A tryptophan on a loop of the target, a SnoaL-like protein from Micromonosporaceae, is the landmark of this binding site. A 65-residue, three-helix minibinder rests the start of its first helix against that ring and settles its N-terminal methionine among the target's aromatic and methionine side chains.

Target sequence: MTDQNPLTTVPFQATAEQTRELLDWFDRYDAYARDLDTAAMADMGRFPLTVTTNDSRGECVTQQWDRDTFVQSMSMAATSAAISNLRHPAFLNADLAVVVTDSTVTTDGQTLHMRYADVMAKVAGEWRFTAMIQAGWGDLLNQ

Starting binder: MFSKPAFILLRLKEGDLTREEKREIAEFFYPGAKRIVAEPGGKSEDELIIAKLLLKESEKVLEES

This is the structural model for those sequences.
């Protein structure tokens, strides 16, 4: 018996081509991020974009970002380190997916692991970020 | 999209930032990192590792200024 993610056993099953399309879309986003092309990154989102996170006190923090807020926040994403992303899409239907990303980076012989999720929707035939789900940022947002 | 705490840590450790730029970042994020380490709540081991490293690097930067 394999270890099954229950979300992969729901009635809708994306085809390999649908999955590849979304993963290729993320590869393009990652390329823009490496180039710090924040305008191109922002064009891949739908605004207002929902950000949900939490803090160490157990509070849920929800924000709505406009395009300018997104661009300002993404300008801090520059890094010289190589980041490896592994993405796990879970399609709810052909036009709506939750994508969990496992990211790793190695620095000074130490490997850091990060996990986050995005809600993706096709808007007029094009995939767009509609929400970010980020664990543990809440303590860092209001200081 | 990205993990903001990890990127801030990498900017402090490996970024080509001036001493003043590092100090500003460290001052801004130090209180949150300290709170996480003192009272982690339901954070994962990975989140706690990153917070501890961020706290250590922030303290190092603030002590050098």
């Amino acid at each position: 018996m394999t270890d099954q993610n229950p979300l992969t056993t729901v009635p809708f099953q994306a085809t390999a081509e649908q999955t590849r399309e979304l993963l290729d879309w993320f590869d393009r986003y990652d390329a823009y991020a490496r180039d710090l092309d924040t305008a191109a990154m922002a064009d891949m989102g739908r605004f207002p974009l929902t950000v949900t996170t939490n803090d160490s006190r157990g509070e849920c923090v929800t924000q709505q970002w406009d395009r300018d807020t997104f661009v300002q926040s993404m300008s801090m994403a520059a890094t010289s380190a190589a980041i490896s992303n592994l993405r796990h899409p879970a399609f709810l239907n052909a036009d709506l997916a939750v994508v969990v990303t496992d990211s790793t980076v190695t620095t000074d012989g130490q490997t850091l692991h990060m996990r986050y999720a995005d809600v993706m929707a096709k808007v007029a035939g094009e995939w767009r970020f509609t929400a970010m789900i980020q664990a543990g940022w809440g303590d860092l947002l209001n200081q | 999209m990205f993990s903001k705490p990890a990127f801030i840590l990498l900017r402090l450790k490996e970024g080509d930032l001036t001493r003043e730029e590092k100090r500003e970042i460290a001052e801004f994020f130090y209180p949150g990192a300290k709170r996480i380490v003192a009272e982690p709540g339901g954070k994962s081991e990975d989140e706690l590792i990153i917070a501890k490293l961020l706290l250590k690097e922030s303290e190092k930067v603030l002590e050098e200024s």

Every verdict on binding here derives from a prediction of the interface, so structures and outcomes alike are computed rather than measured. Each candidate is made from the template, meaning the best design so far. Residues belong to the binder unless identified as the target's.

## Candidate 1: Arg35

Lysine goes in place of Arg35, a helix 2 residue that bonds to both the carboxylate and the backbone of target Asp139, near the like-charged target Arg57. Predicted affinity holds steady. Lysine only grazes these residues, which suggests that the arginine's bonds bring little net benefit.

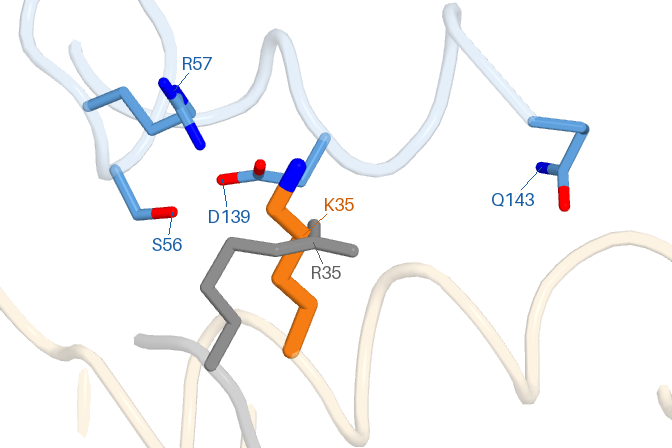
Lysine (orange) in place of Arg35 (gray), with target Ser56, Arg57 and Asp139 in blue. These views use one predicted model apiece and draw its polar contacts as dashes; some don't hold up in repeat predictions, and the text doesn't count them.

## Candidate 2: Phe7

In helix 1, Phe7 lies against target Ala77 and Ile83. Methionine in its place leaves predicted binding about the same. It keeps only the contact with target Ala77, so a flexible hydrophobic chain seems sufficient here.

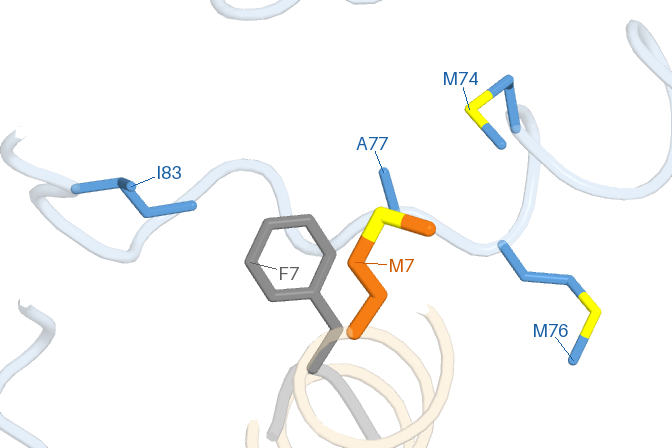
Methionine in place of Phe7, with target Met74, Met76, Ala77 and Ile83.

## Candidate 3: Leu10

This swap puts phenylalanine in place of Leu10, which meets target Ala81, Val105 and Thr107 from helix 1. Predicted affinity hardly moves. The ring keeps those partners and adds target Ile83; the patch apparently accepts extra bulk without rewarding it.

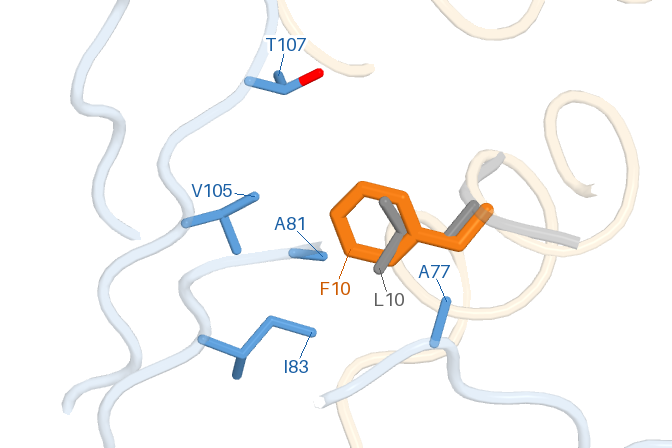
Phenylalanine in place of Leu10, the old binder overlaid on the new pose, with target Ala81, Ile83, Val105 and Thr107.

## Candidate 4: Arg11

Arg11 of helix 1 brushes the target loop at Ser75, Met76 and Ala78. With leucine in its place, no real change in binding is predicted. Leucine leans on target Met76, a compatible nonpolar pairing that is perhaps too peripheral to matter.

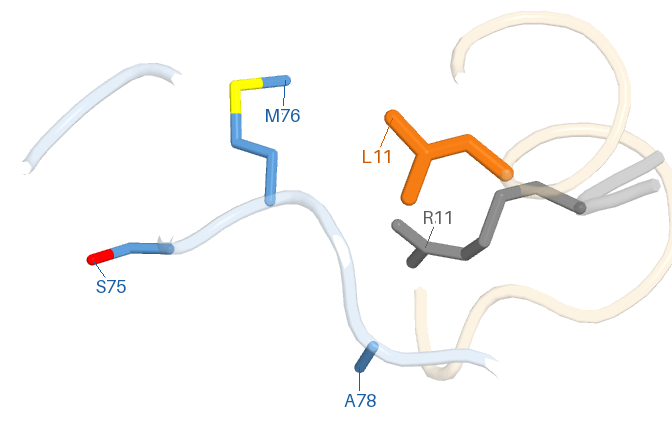
Leucine in place of Arg11, with target Ser75, Met76 and Ala78.

## Candidate 5: Lys13

Tyrosine goes in place of Lys13, which forms a salt bridge from the end of helix 1 to target Asp108. The swap is predicted to diminish binding. The modelled complex is too uncertain to show new contacts, but losing the charge pair is a plausible cause.

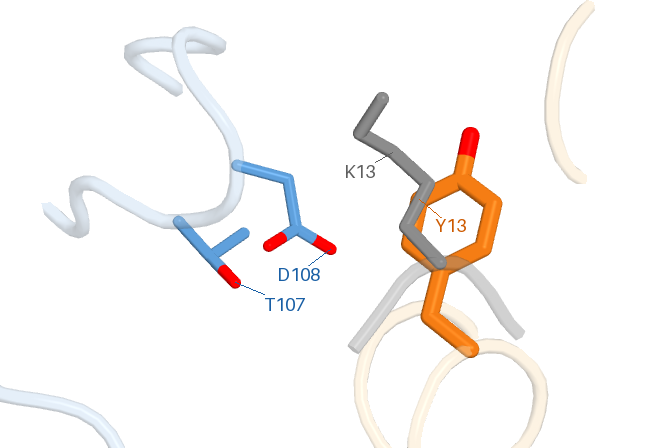
Tyrosine in place of Lys13, with target Thr107 and Asp108.

## Candidate 6: Leu9

Here aspartate stands in place of Leu9, a helix 1 residue just within reach of target Leu112. Predicted affinity stays level. Aspartate hydrogen-bonds to target Thr107 but approaches the negative target Asp108, and the two effects may cancel.

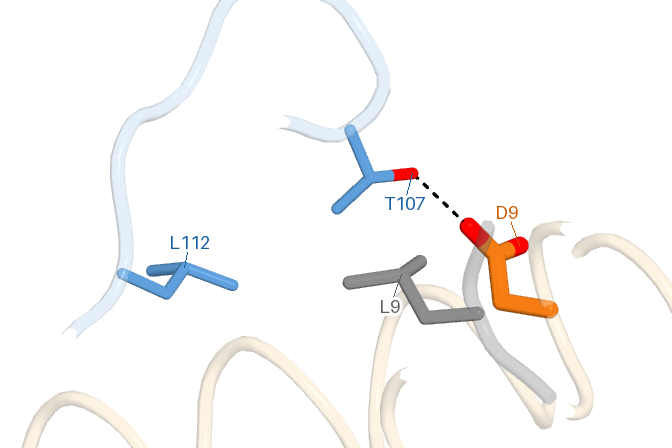
Aspartate in place of Leu9, with target Thr107 and Leu112.

## Candidate 7: Glu14

Glu14, in the loop after helix 1, hydrogen-bonds to target Thr107. Glutamine in its place makes little difference to predicted binding. The amide bonds to target Thr79 and Ser80 instead, probably an even trade of polar partners.

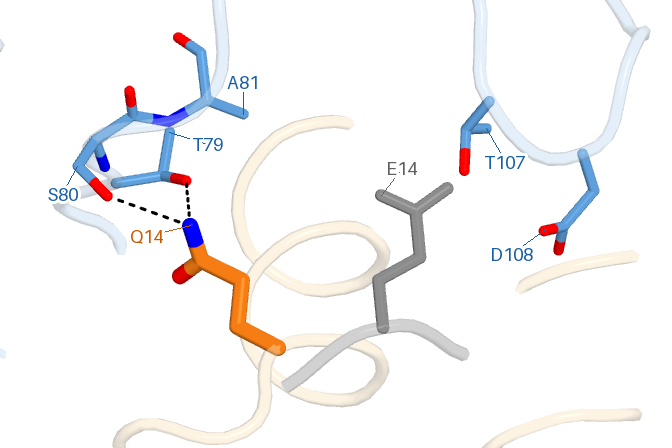
Glutamine in place of Glu14, with target Thr79, Ser80 and Thr107.

## Candidate 8: Lys4

Phenylalanine goes in place of Lys4, which lies against target Trp137 at the start of helix 1. Predicted affinity increases, and this candidate becomes the template. The ring meets target Leu141, while Met1 gains target Leu49 and leaves target Met74. An aromatic group likely suits these greasy surroundings better than a charge that needs water.

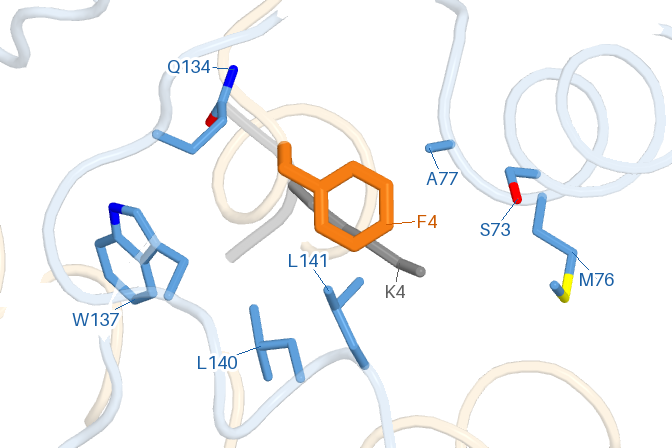
Phenylalanine in place of Lys4, with target Met76, Trp137, Leu140 and Leu141.

## Candidate 9: Ala6

The methyl group of Ala6, in helix 1, touches target Met114. With valine in its place, predicted binding is essentially unchanged. Valine also reaches target Val105, but Phe7 and Leu10 both lose target Ile83, so the packing may simply be redistributed.

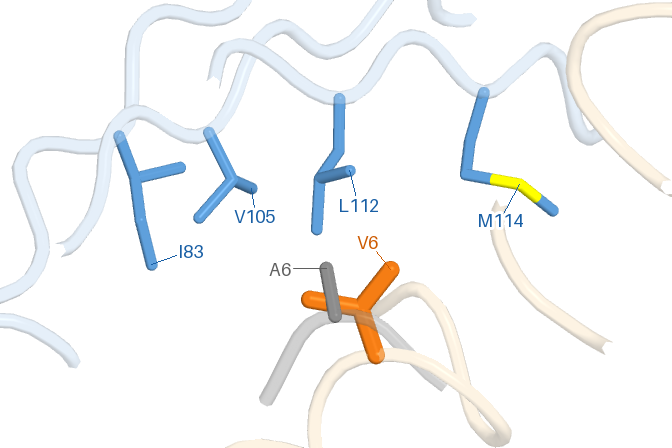
Valine in place of Ala6, with target Ile83, Val105 and Met114.

## Candidate 10: Glu14

This swap puts serine in place of Glu14, which in the current template only skims target Thr79. It is predicted to boost binding greatly, and serine joins Phe4 in the template. Serine nestles against target Ala78; farther off, the Met1 backbone bonds to target Tyr116, Phe2 meets target Trp65, and Phe7 meets target Met74. Since glutamine removed the charge on the earlier template to little effect, small size is the likelier benefit, perhaps letting the binder seat more closely.

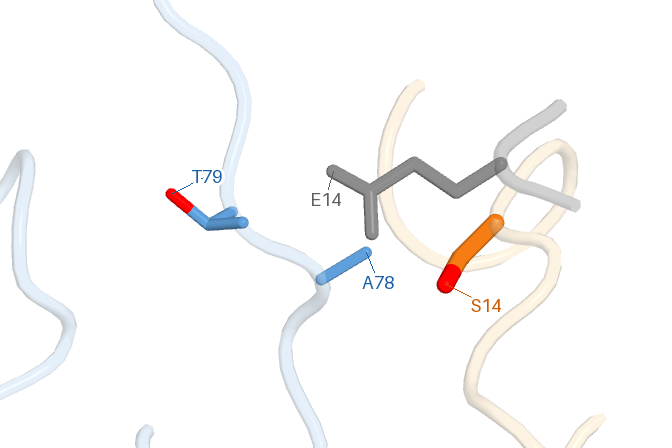
Serine in place of Glu14, with target Ala78 and Thr79.

## Candidate 11: Ser3, Asp46 and Ser58

Three swaps arrive together: tyrosine in place of Ser3, asparagine in place of Asp46 and glutamine in place of Ser58. Ser3, in the N-terminal loop, touches target Met114 and Tyr116. In helix 3, Asp46 contacts target Leu112 and His113, bonding to the latter's backbone, while Ser58 has no lasting partner on the target.

Predicted affinity increases, and all three enter the template. Tyrosine keeps serine's partners, adds target Gln134 and Trp137, and hydrogen-bonds to the backbone of target Ala135. Neighbouring Phe4 gains target Ser73 and Met74. Asn46 retains only packing against target His113, and Gln58 stays out of the interface. Tyrosine filling spare room is an attractive explanation, but no candidate isolates it.

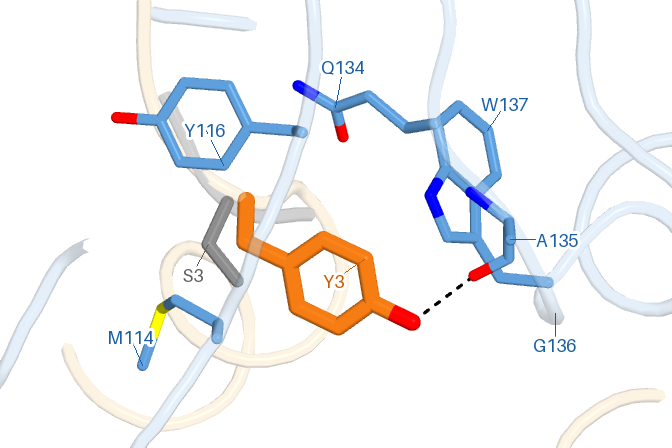
Tyrosine in place of Ser3, with target Met114, Tyr116, Gln134, Ala135 and Trp137.

## Candidate 12: Lys43, Asn46 and Ile50

This candidate carries glutamine in place of Lys43, tyrosine in place of Asn46 and histidine in place of Ile50. Lys43, in the loop before helix 3, hydrogen-bonds to target Ser56 and touches target Gly136. Asn46 and Ile50 rest on a target strand, at His113 and Met114 respectively.

Predicted affinity decreases sharply. Yet each newcomer bonds to the target's backbone: Gln43 at Gly136, Tyr46 at His113 and Met114, and His50 at His113. These contacts do not explain the drop. Burying polar groups or crowding the strand might, but no single swap can be blamed.

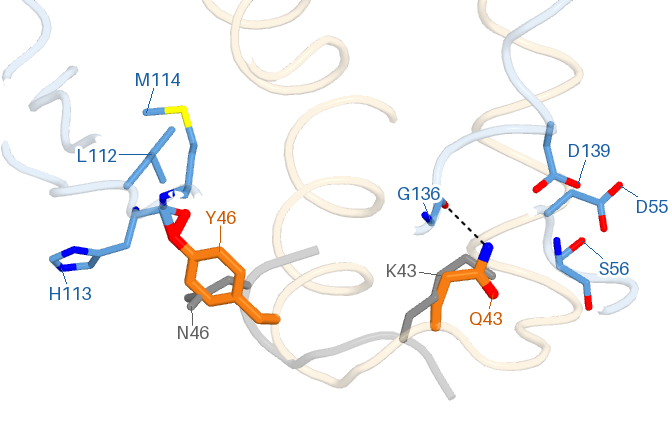
Glutamine in place of Lys43 and tyrosine in place of Asn46, with target Ser56, His113, Met114 and Gly136.

## Candidate 13: Ile49

Ile49 of helix 3 makes glancing contact with target Leu112. Glutamate in its place is predicted to diminish binding. It hydrogen-bonds to target Gln110, while Phe4 and Phe7 both lose target Met74. The new bond may not repay that shift, or the cost of a charge near a nonpolar side chain.

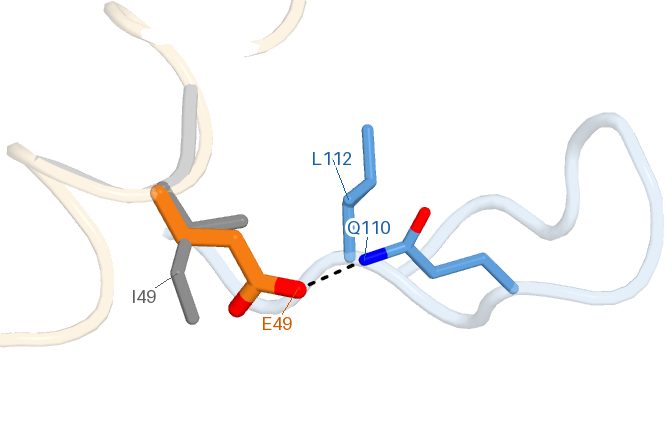
Glutamate in place of Ile49, with target Gln110 and Leu112.

## Candidate 14: Glu24

Lysine in place of Glu24 reverses a helix 2 charge that has no regular contact with the target. Predicted affinity is much as before. Lysine finds no partner either, so the position probably faces solvent.

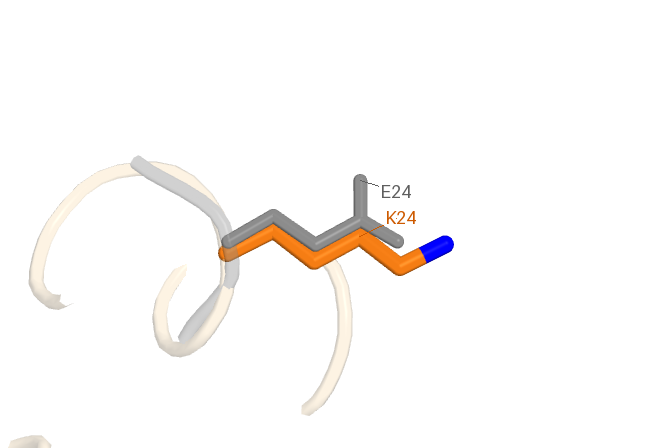
Lysine in place of Glu24, with no target residue near enough to draw.

## Candidate 15: Gly15

Aspartate goes in place of Gly15, a loop residue that stays clear of the target. The swap is about neutral for predicted binding. Aspartate merely grazes target Ala78, suggesting room for a side chain but little for it to do.

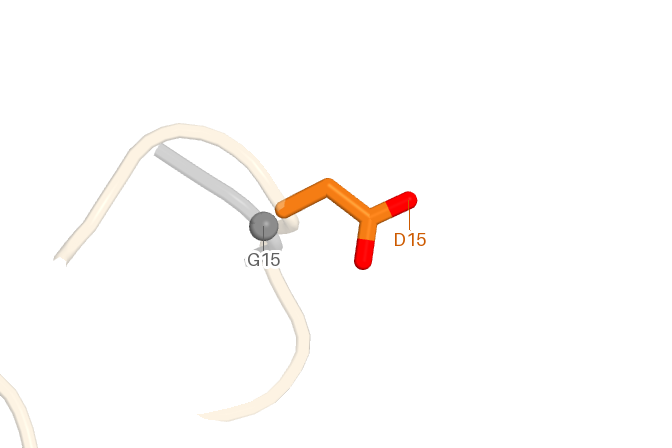
Aspartate in place of Gly15, with no target residue close enough to show.

## Candidate 16: Phe4, Ala6 and Leu10

Helix 1 receives methionine in place of Phe4, valine in place of Ala6 and alanine in place of Leu10. Phe4 lies against target Ser73, Met74 and Trp137, Ala6 against target Met114, and Leu10 against target Ala81 and Thr107.

Together the swaps are predicted to diminish binding. Met4 keeps target Trp137 but trades the other two partners for target Trp65, Val6 adds target Val105, and Ala10 loses touch with the target. Valine alone was neutral on an earlier template, so lost packing at position 4, position 10 or both is the likelier cause.

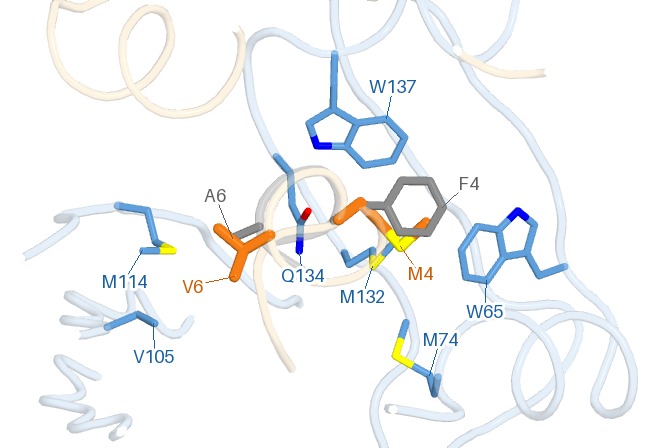
Methionine in place of Phe4 and valine in place of Ala6, with target Trp65, Met74, Val105, Met114 and Trp137.

## Candidate 17: Phe2

Tyrosine in place of Phe2 adds a hydroxyl to a ring that sits among target Ile83, Val105 and Met114. Predicted affinity decreases. The ring now touches target Tyr29, Ala33 and Ile83 and hydrogen-bonds to target Asp30, while Leu10 leaves target Ala81 and Thr107. Satisfying the hydroxyl seems to draw the binder away from its hydrophobic seat.

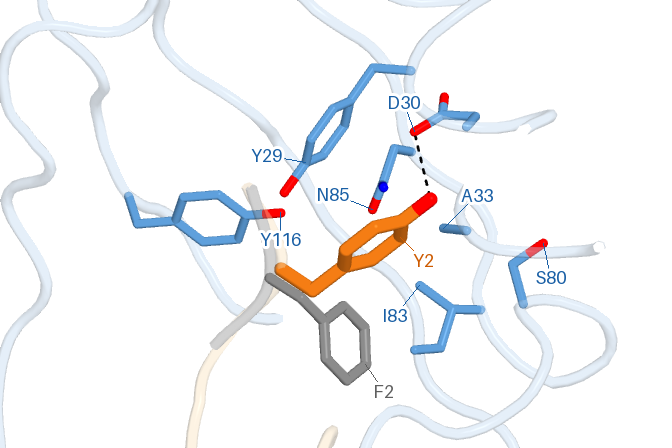
Tyrosine in place of Phe2, with target Tyr29, Asp30, Ala33 and Ile83.

## Candidate 18: Ser14

In the template, Ser14 now hydrogen-bonds to the backbone of target Ala78. Asparagine in its place is predicted to diminish binding. It makes no lasting target contact, possibly because the larger amide cannot fit where serine's hydroxyl does.

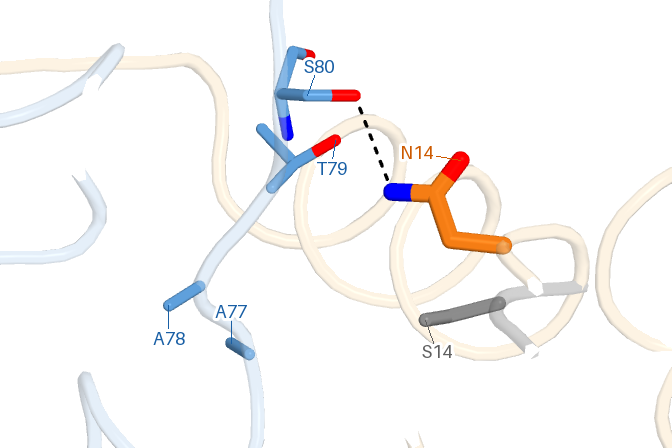
Asparagine in place of Ser14, with target Ala77, Ala78, Thr79 and Ser80.

## What the target asks of a binder

The best design overall is candidate 11, carrying Tyr3, Phe4, Ser14, Asn46 and Gln58. Its interface is modelled with confidence, and its predicted affinity is far above that of the start.

Final binder: MFYFPAFILLRLKSGDLTREEKREIAEFFYPGAKRIVAEPGGKSENELIIAKLLLKEQEKVLEES

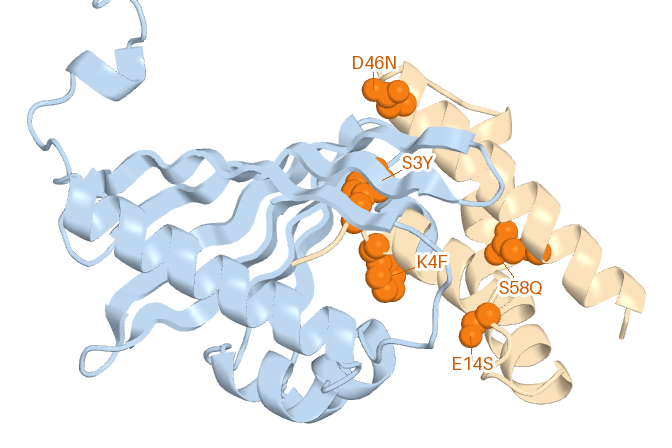
The final complex, target pale blue and binder pale orange, with side chains that differ from the start as orange spheres.

The predictions favor a hydrophobic, largely aromatic N-terminus. Met1, never varied, sits among target Leu49, Phe70, Phe129 and Met132, with backbone bonds to target Tyr116 and Asp118. Position 2 prefers phenylalanine to tyrosine, and position 4 prefers phenylalanine to lysine beside target Trp137. Tyr3 spans target Met114 and Trp137, though its benefit is seen only alongside other swaps.

Farther along, the predictions favor a positive Lys13 opposite target Asp108 and, most strongly, a small serine at position 14 against target Ala78. Sizeable nonpolar side chains suit positions 7 and 10, with some freedom of shape, and Ile49 and Ile50 are best kept along the target strand bearing Leu112 and Met114.

The changes to avoid, on these predictions, are a ring hydroxyl at position 2, tyrosine at 13, a longer polar chain at 14 and glutamate at 49, along with the combined swaps that reduce packing at 4 and 10 or remodel 43, 46 and 50. A new hydrogen bond is no assurance of higher predicted affinity on this target, especially when hydrophobic packing shifts to accommodate it.